# Designing an antibody Fv against ThiS

The target is the bacterial thiamine biosynthesis protein ThiS.

Target sequence: MKVILRTPHKEERELEGPLTVRELLERLDMDPEGVIVARGRELLTLDTRVEDDATVEVIRAISGGGA

Starting Fv, numbered sequentially along each chain: VH: QVQLVQSGAEVKKPGASVKVSCKASGYTFDDAFINWMRQAPGQGLEWMGWILPFLAYAKYADKFQGRVTFTLDTSISTAYMELSRLRSDDTAVYYCARRDIDSILIDYWGQGTLVTVSS VL: DVVMTQSPLSLPVTLGQPASISCRSSQSLLHSNGNTYLHWYLQKPGQSPQLLIYKASNRFSGVPDRFSGSGSGTDFTLKISRVEAEDVGVYYCMQGLTVELTFGQGTKLEIK

This is the structural model for those sequences.
């Protein structure tokens, strides 16, 4: 899966999926309380399963969010 | 240039609602949060919450939960704040401000909207 | 909520002299990523707030170099090396670390 990080520089990462949103954030060492995860314009919950061919964005919801 | 232009001053009675508009220009509306703050006369700034236009997703400060609603009209790059069940201590200047997704800074503010709640 | 406390609340200054404003937070604003989420705003008379300093010590675009920020953890200072007439207004610190953003009470700077 492709993960686009919008914190503080726009970066792309690749992870082996499928993963839940919780699992992908754990792998990226990110605090789930400070971020929003989206697939396109769909807000994803922590328990949402993300397939290996998906693209998701991680958006910082607070100044200290993400890594 | 980034610009946020708010609707004009309002006078309301206790128990009414008010809806303040914030029209954005000079950037991609989806690419930033719109924050809402208020400032009571002679007092400091108080954060009310934000909305992210990209997802139409809002977060409210606990103090305002259940009384405030943030909405959008993305076709005109406009955000709205509606505050219900107004009381005299809601008299304040209300501000919208942009928080860029990437820099995370609240960098540009609207001119403010005075809302007066009087009996 | 993180409580932000400014001092002084009123700051009369002679034109051309330095000024110093203190901000103290009820908890550390240092994030594990190494950034300190403390910001300074100026609200000039009759205007909306404008960003001056972000992340404790960085000047925002267009801010004159006579403004500087310092501090870490819970104690922060905004300095103006030489006060000019256009610097009059209310200065606010703000913490951006937590979900609920909080501001200091403000410091009113006036020319005496």
């Amino acid at each position: 899966m492709k993960v686009i990080l919008r914190t503080p520089h726009k970066e792309e990462r690749e992870l082996e999926g499928p993963l839940t949103v919780r699992e992908l954030l754990e792998r990226l060492d990110m605090d789930p309380e400070g971020v929003i995860v989206a697939r396109g314009r769909e807000l994803l919950t922590l328990d949402t399963r993300v397939e290996d061919d998906a693209t998701v964005e991680v958006i910082r919801a607070i100044s200290g969010g993400g890594a | 240039q980034v610009q946020l232009v708010q609707s004009g001053a309002e006078v309301k009675k206790p128990g009414a609602s008010v809806k303040v508009s914030c029209k954005a220009s000079g950037y991609t509306f989806d690419d930033a949060f719109i924050n809402w703050m208020r400032q009571a006369p002679g007092q400091g700034l108080e954060w009310m919450g934000w909305i992210l236009p990209f997802l139409a997703y809002a977060k409210y400060a606990d103090k305002f939960q259940g009384r405030v609603t943030f909405t959008l009209d993305t076709s005109i790059s406009t955000a709205y704040m509606e505050l219900s069940r107004l009381r005299s201590d809601d008299t304040a200047v209300y501000y919208c401000a942009r928080r860029d997704i990437d820099s995370i800074l609240i960098d540009y503010w609207g001119q403010g909207t005075l809302v007066t709640v009087s009996s | 909520d993180v409580v932000m406390t400014q001092s002084p609340l009123s700051l009369p200054v002679t034109l051309g002299q330095p000024a110093s404003i203190s901000c103290r937070s009820s908890q550390s604003l240092l994030h594990s990523n190494g950034n300190t989420y403390l910001h300074w705003y100026l609200q000039k008379p009759g205007q909306s707030p404008q960003l001056l300093i972000y992340k404790a010590s960085n000047r925002f675009s267009g801010v004159p170099d006579r403004f500087s920020g310092s501090g870490s953890g819970t104690d922060f200072t905004l300095k103006i090396s030489r006060v000019e007439a256009e610097d009059v207004g209310v200065y606010y610190c703000m913490q951006g670390l937590t979900v609920e953003l909080t501001f200091g009470q403000g410091t009113k700077l006036e020319i005496k």

All structures here are predicted, and the changes in binding are computed from them, not measured.

## CDR-H2 and the ThiS strands

VH Y57Q ranks lower than the starting design, which is the first parent. The tyrosine lies against target I36 and L43, whereas glutamine keeps only L43 and probably covers this hydrophobic patch less well.

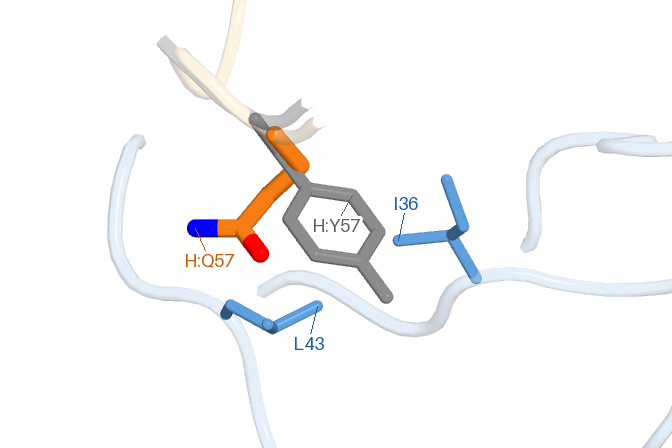
VH Y57Q beside target I36 and L43, with the old side chain gray, the new one orange and the target blue. The close-ups each come from a single predicted structure, whose polar contacts are dashed; the text goes by what most predictions agree on, which may be fewer bonds.

With VH L55Y, predicted binding is much weaker. Leucine rests against target A38 and R41, and the tyrosine variant cannot be placed reliably. The ring may be too large for this site.

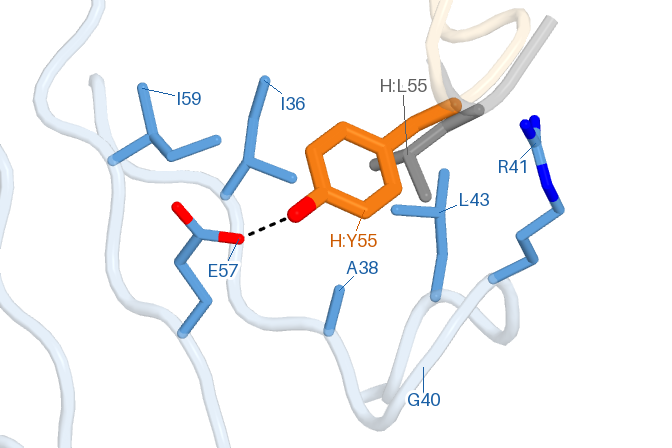
VH L55Y with target A38, R41 and L43.

The calculation disfavors VH Y57I. Isoleucine still touches target I36 and L43, so the contacts do not explain the drop. Together with the glutamine variant, it suggests that a broad aromatic face suits this patch.

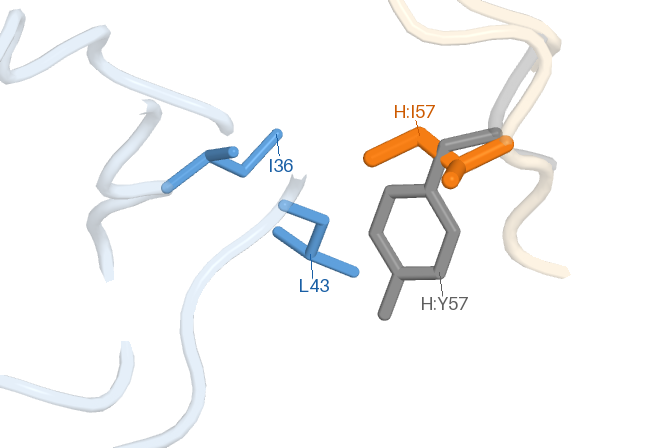
VH Y57I with target I36 and L43.

## Around target R41 and R60

VH F54Y with VL N33D/T98Q strengthens the modelled interaction and becomes the parent. In a shifted pose, VH Y54 keeps the packing against target R41 and I59 and adds hydrogen bonds to E57 and the G40 backbone. VL D33, in CDR-L1, forms a salt bridge with target R60, where asparagine only grazed A67. VL position 98 just brushes target I62 either way.

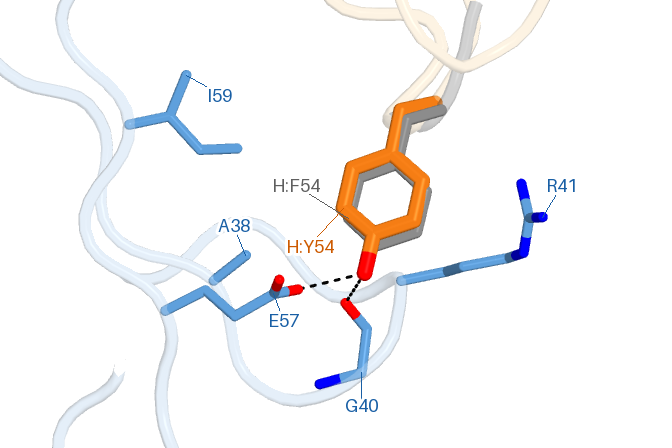
VH F54Y with target G40, R41, E57 and I59.

VH R99A, in CDR-H3, ranks below this parent. Arginine donates hydrogen bonds to the backbone of target R60 and I62 and leans on S63. Alanine lacks both the reach and the donors, and the pose moves.

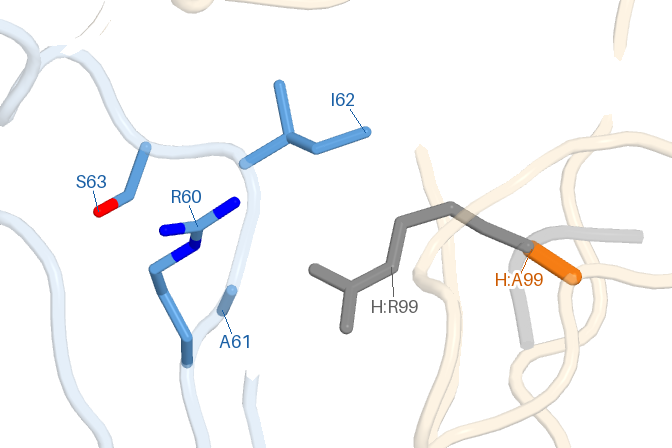
VH R99A with target R60 through S63.

Reverting VH Y54F leaves predicted binding about the same, and the parent keeps tyrosine. The hydrogen bonds to target G40 and E57 disappear while the ring stays against R41 and I59. The hydroxyl therefore seems dispensable, and the earlier gain more likely comes from the VL mutations.

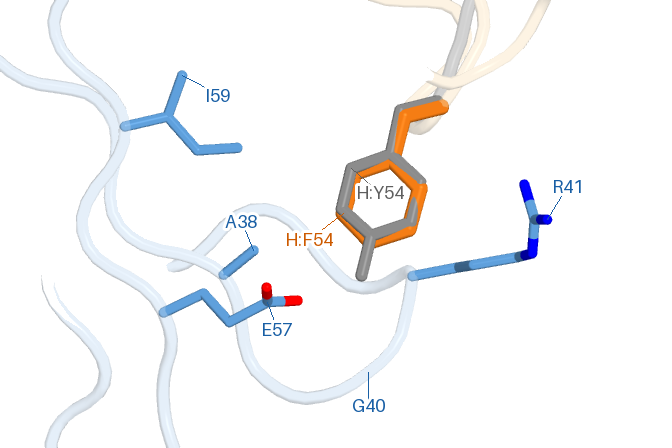
VH Y54F with target G40, R41, E57 and I59.

## The CDR3 loops and the ThiS tail

The modelled interaction gets weaker with VL G96S/L97T/V99F in CDR-L3. VL G96 makes a backbone hydrogen bond to target S63, and VL V99 sits against target A61. Both contacts go as the pose shifts, while VL position 97 is marginal before and after. No single mutation can be blamed.

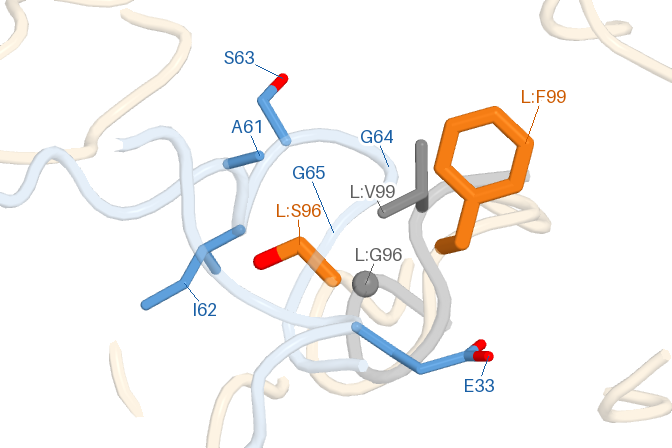
VL G96S/V99F with target A61 through G65.

VH I104W ranks far lower. Isoleucine lies along target S63, G64 and G65, with a backbone hydrogen bond to G64. Tryptophan meets target R60 instead, and VH F33 and W50 lose target I36, suggesting that its bulk displaces the wider interface.

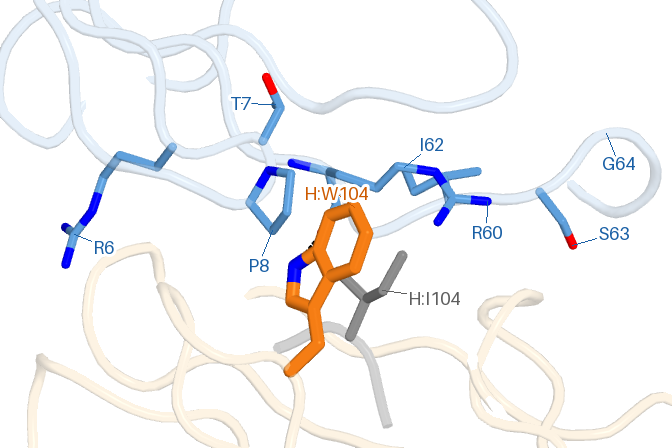
VH I104W with target R60, S63 and G64.

VH D30Q/S103T with VL G96R is strongly disfavored by the calculation. Neutralizing VH D30, in CDR-H1, removes its salt bridge to target R41, and VH T103 lacks serine's backbone hydrogen bond to target G66. VL R96 adds hydrogen bonding to target S63, but the pose changes and VH R99 loses target I62 and S63. Any of these changes could contribute.

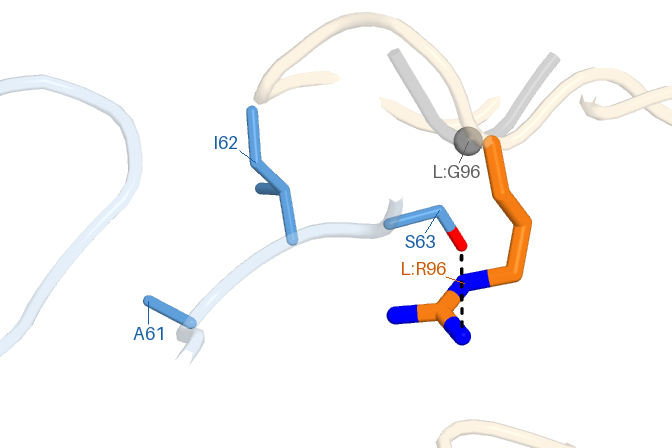
VL G96R with target A61, I62 and S63.

## CDR-L2 at the periphery

Predicted binding is stronger with VL F60Y, which is carried forward. Neither ring makes lasting contact with ThiS. Elsewhere, VH D102 gains contacts with target T7 and R60, while VL D33 and Y37 lose theirs with target R60. The effect is presumably indirect, and the contacts offer no clear explanation.

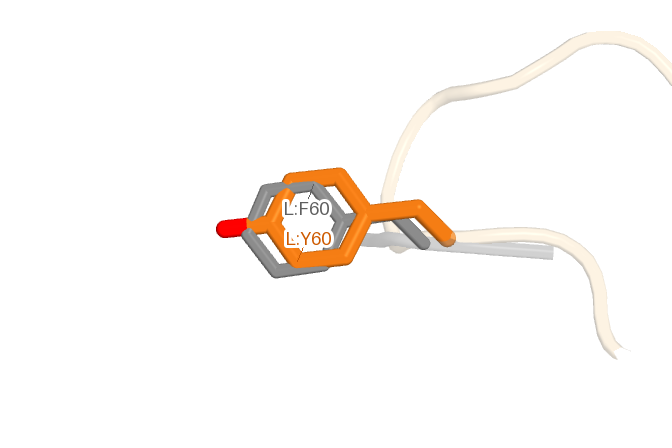
VL F60Y, with no target residue near enough to show.

## Around target A61 and I62

VH R99L makes the modelled interaction much weaker. Leucine cannot replace arginine's hydrogen bonds to the backbone of target R60 and I62, and it finds no stable contact in the shifted pose. As with alanine, the loss points to a need for a long hydrogen-bond donor.

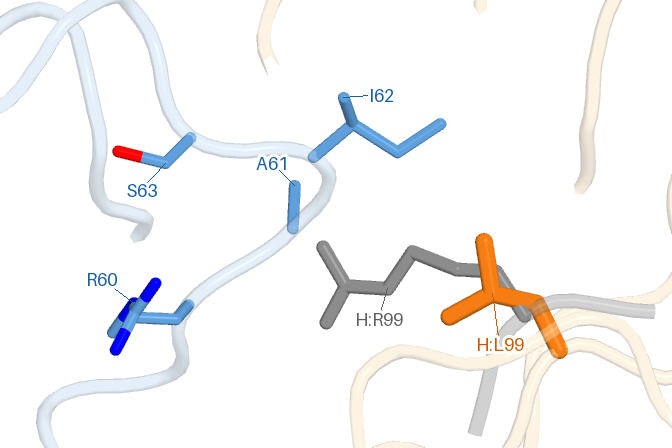
VH R99L with target R60 through S63.

VL G96S/V99F/E100P ranks higher and becomes the parent. VL F99 covers target A61 and I62, where valine reached only A61, and the backbone hydrogen bond at VL position 96 moves from target S63 to G64. VH W50 also engages target A61. VL position 100 has no persistent contact either way, though proline may stiffen the loop.

The same G96S/V99F pair ranks lower alongside L97T in the earlier parent. Keeping VL L97, adding P100 or having Y60 could account for the difference.

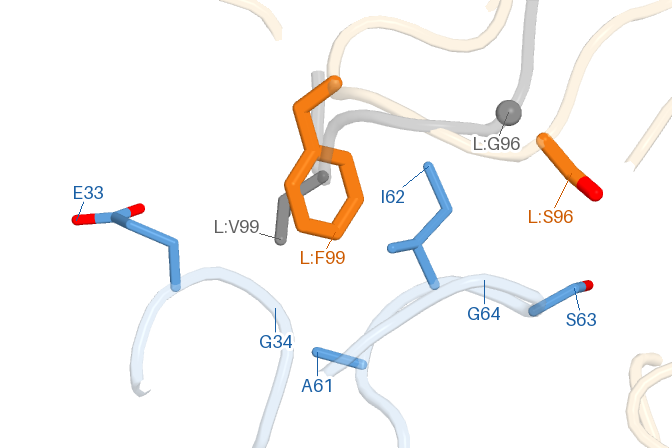
VL G96S/V99F with target A61 through G64.

## CDR-H2 with the other loops

The calculation strongly disfavors VH L55R with VL S32L/S96R. In the parent, VH L55 nestles among target A38, R41 and L43, VL S32 skims the tip of the tail, and VL S96 bonds to the target G64 backbone. The variant has no trustworthy pose. A positive charge beside target R41 is a plausible problem, but it is not tested alone.

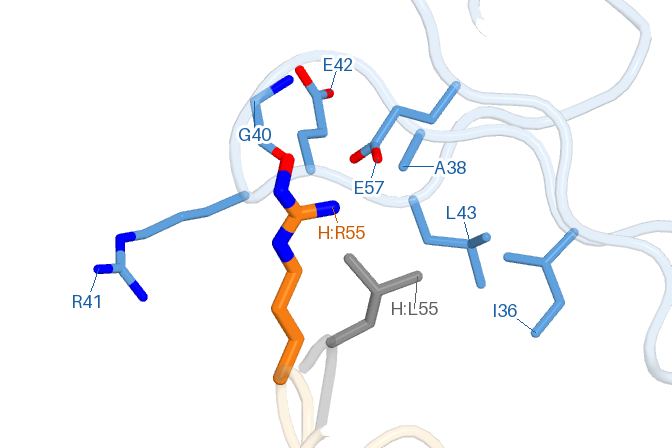
VH L55R with target A38, R41 and L43.

For VH Y54S with VL H31Y/Q98V, predicted binding is far weaker. VH S54 retains the backbone hydrogen bond to target R41 but loses all of tyrosine's side-chain contacts. VL Y31 trades histidine's hydrogen bonds to target G64 and G65 for bonding to G66, and VL position 98 stays marginal. The missing VH ring is a likely cost, though the altered grip on the tail may matter too.

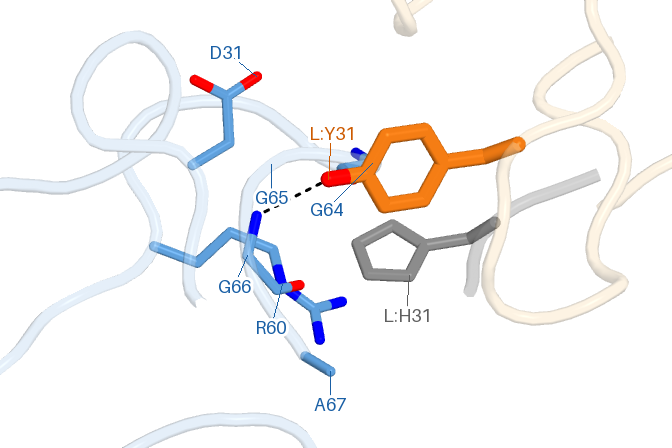
VL H31Y with target G64 through A67.

VH W50L/Y54L/I101Y ranks much lower. VH L50 gives up tryptophan's packing against target I36 and its hydrogen bond to A61, while VH L54 touches only target R41. VH Y101 keeps isoleucine's partners, target R6 and I59. The pattern points toward the lost CDR-H2 aromatics without isolating either.

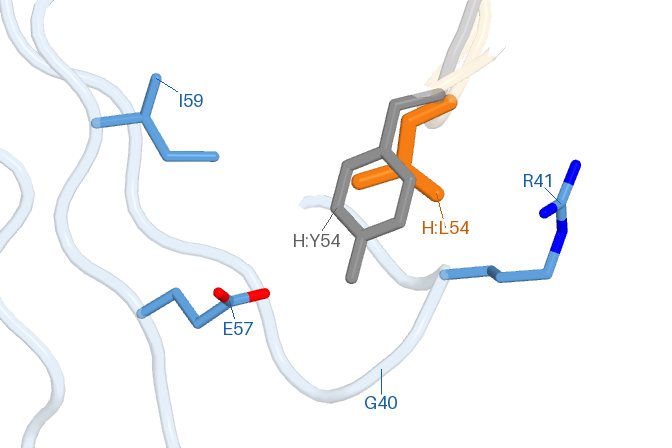
VH Y54L with target G40, R41, E57 and I59.

## The whole interface

The best design carries VH F54Y and VL N33D/F60Y/G96S/T98Q/V99F/E100P. It ranks far above the start, and its interface is predicted with confidence.

Final Fv: VH: QVQLVQSGAEVKKPGASVKVSCKASGYTFDDAFINWMRQAPGQGLEWMGWILPYLAYAKYADKFQGRVTFTLDTSISTAYMELSRLRSDDTAVYYCARRDIDSILIDYWGQGTLVTVSS VL: DVVMTQSPLSLPVTLGQPASISCRSSQSLLHSDGNTYLHWYLQKPGQSPQLLIYKASNRYSGVPDRFSGSGSGTDFTLKISRVEAEDVGVYYCMQSLQFPLTFGQGTKLEIK

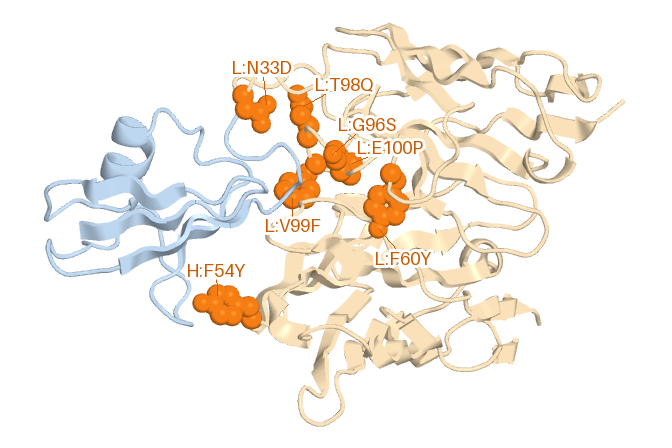
The final complex, with ThiS pale blue, the Fv pale orange and side chains that differ from the start as orange spheres.

Over the hydrophobic patch formed by target I36, A38, L43 and I59, the predictions favor aromatic rings at VH 54 and 57 and leucine at VH 55, supported by VH F33 and W50. Phenylalanine and tyrosine serve about equally at VH 54. Nearby, acidic VH D30, VH D102 and VL D33 pair with target R41, R6 and R60 respectively, although none is tested alone.

Along the ThiS tail, the predictions favor hydrogen bonds to the exposed backbone, most clearly from VH R99 and possibly from VL H31. They prefer isoleucine to tryptophan at VH 104, and favor VL S96, F99 and P100 as a set, with L97 retained.

The changes to avoid, by these calculations, are extra bulk at VH 55 or 104, nonpolar replacements for VH R99, and removal of the CDR-H2 rings. Arginine at VL 96 is also suspect, since it appears only in combinations that rank far lower.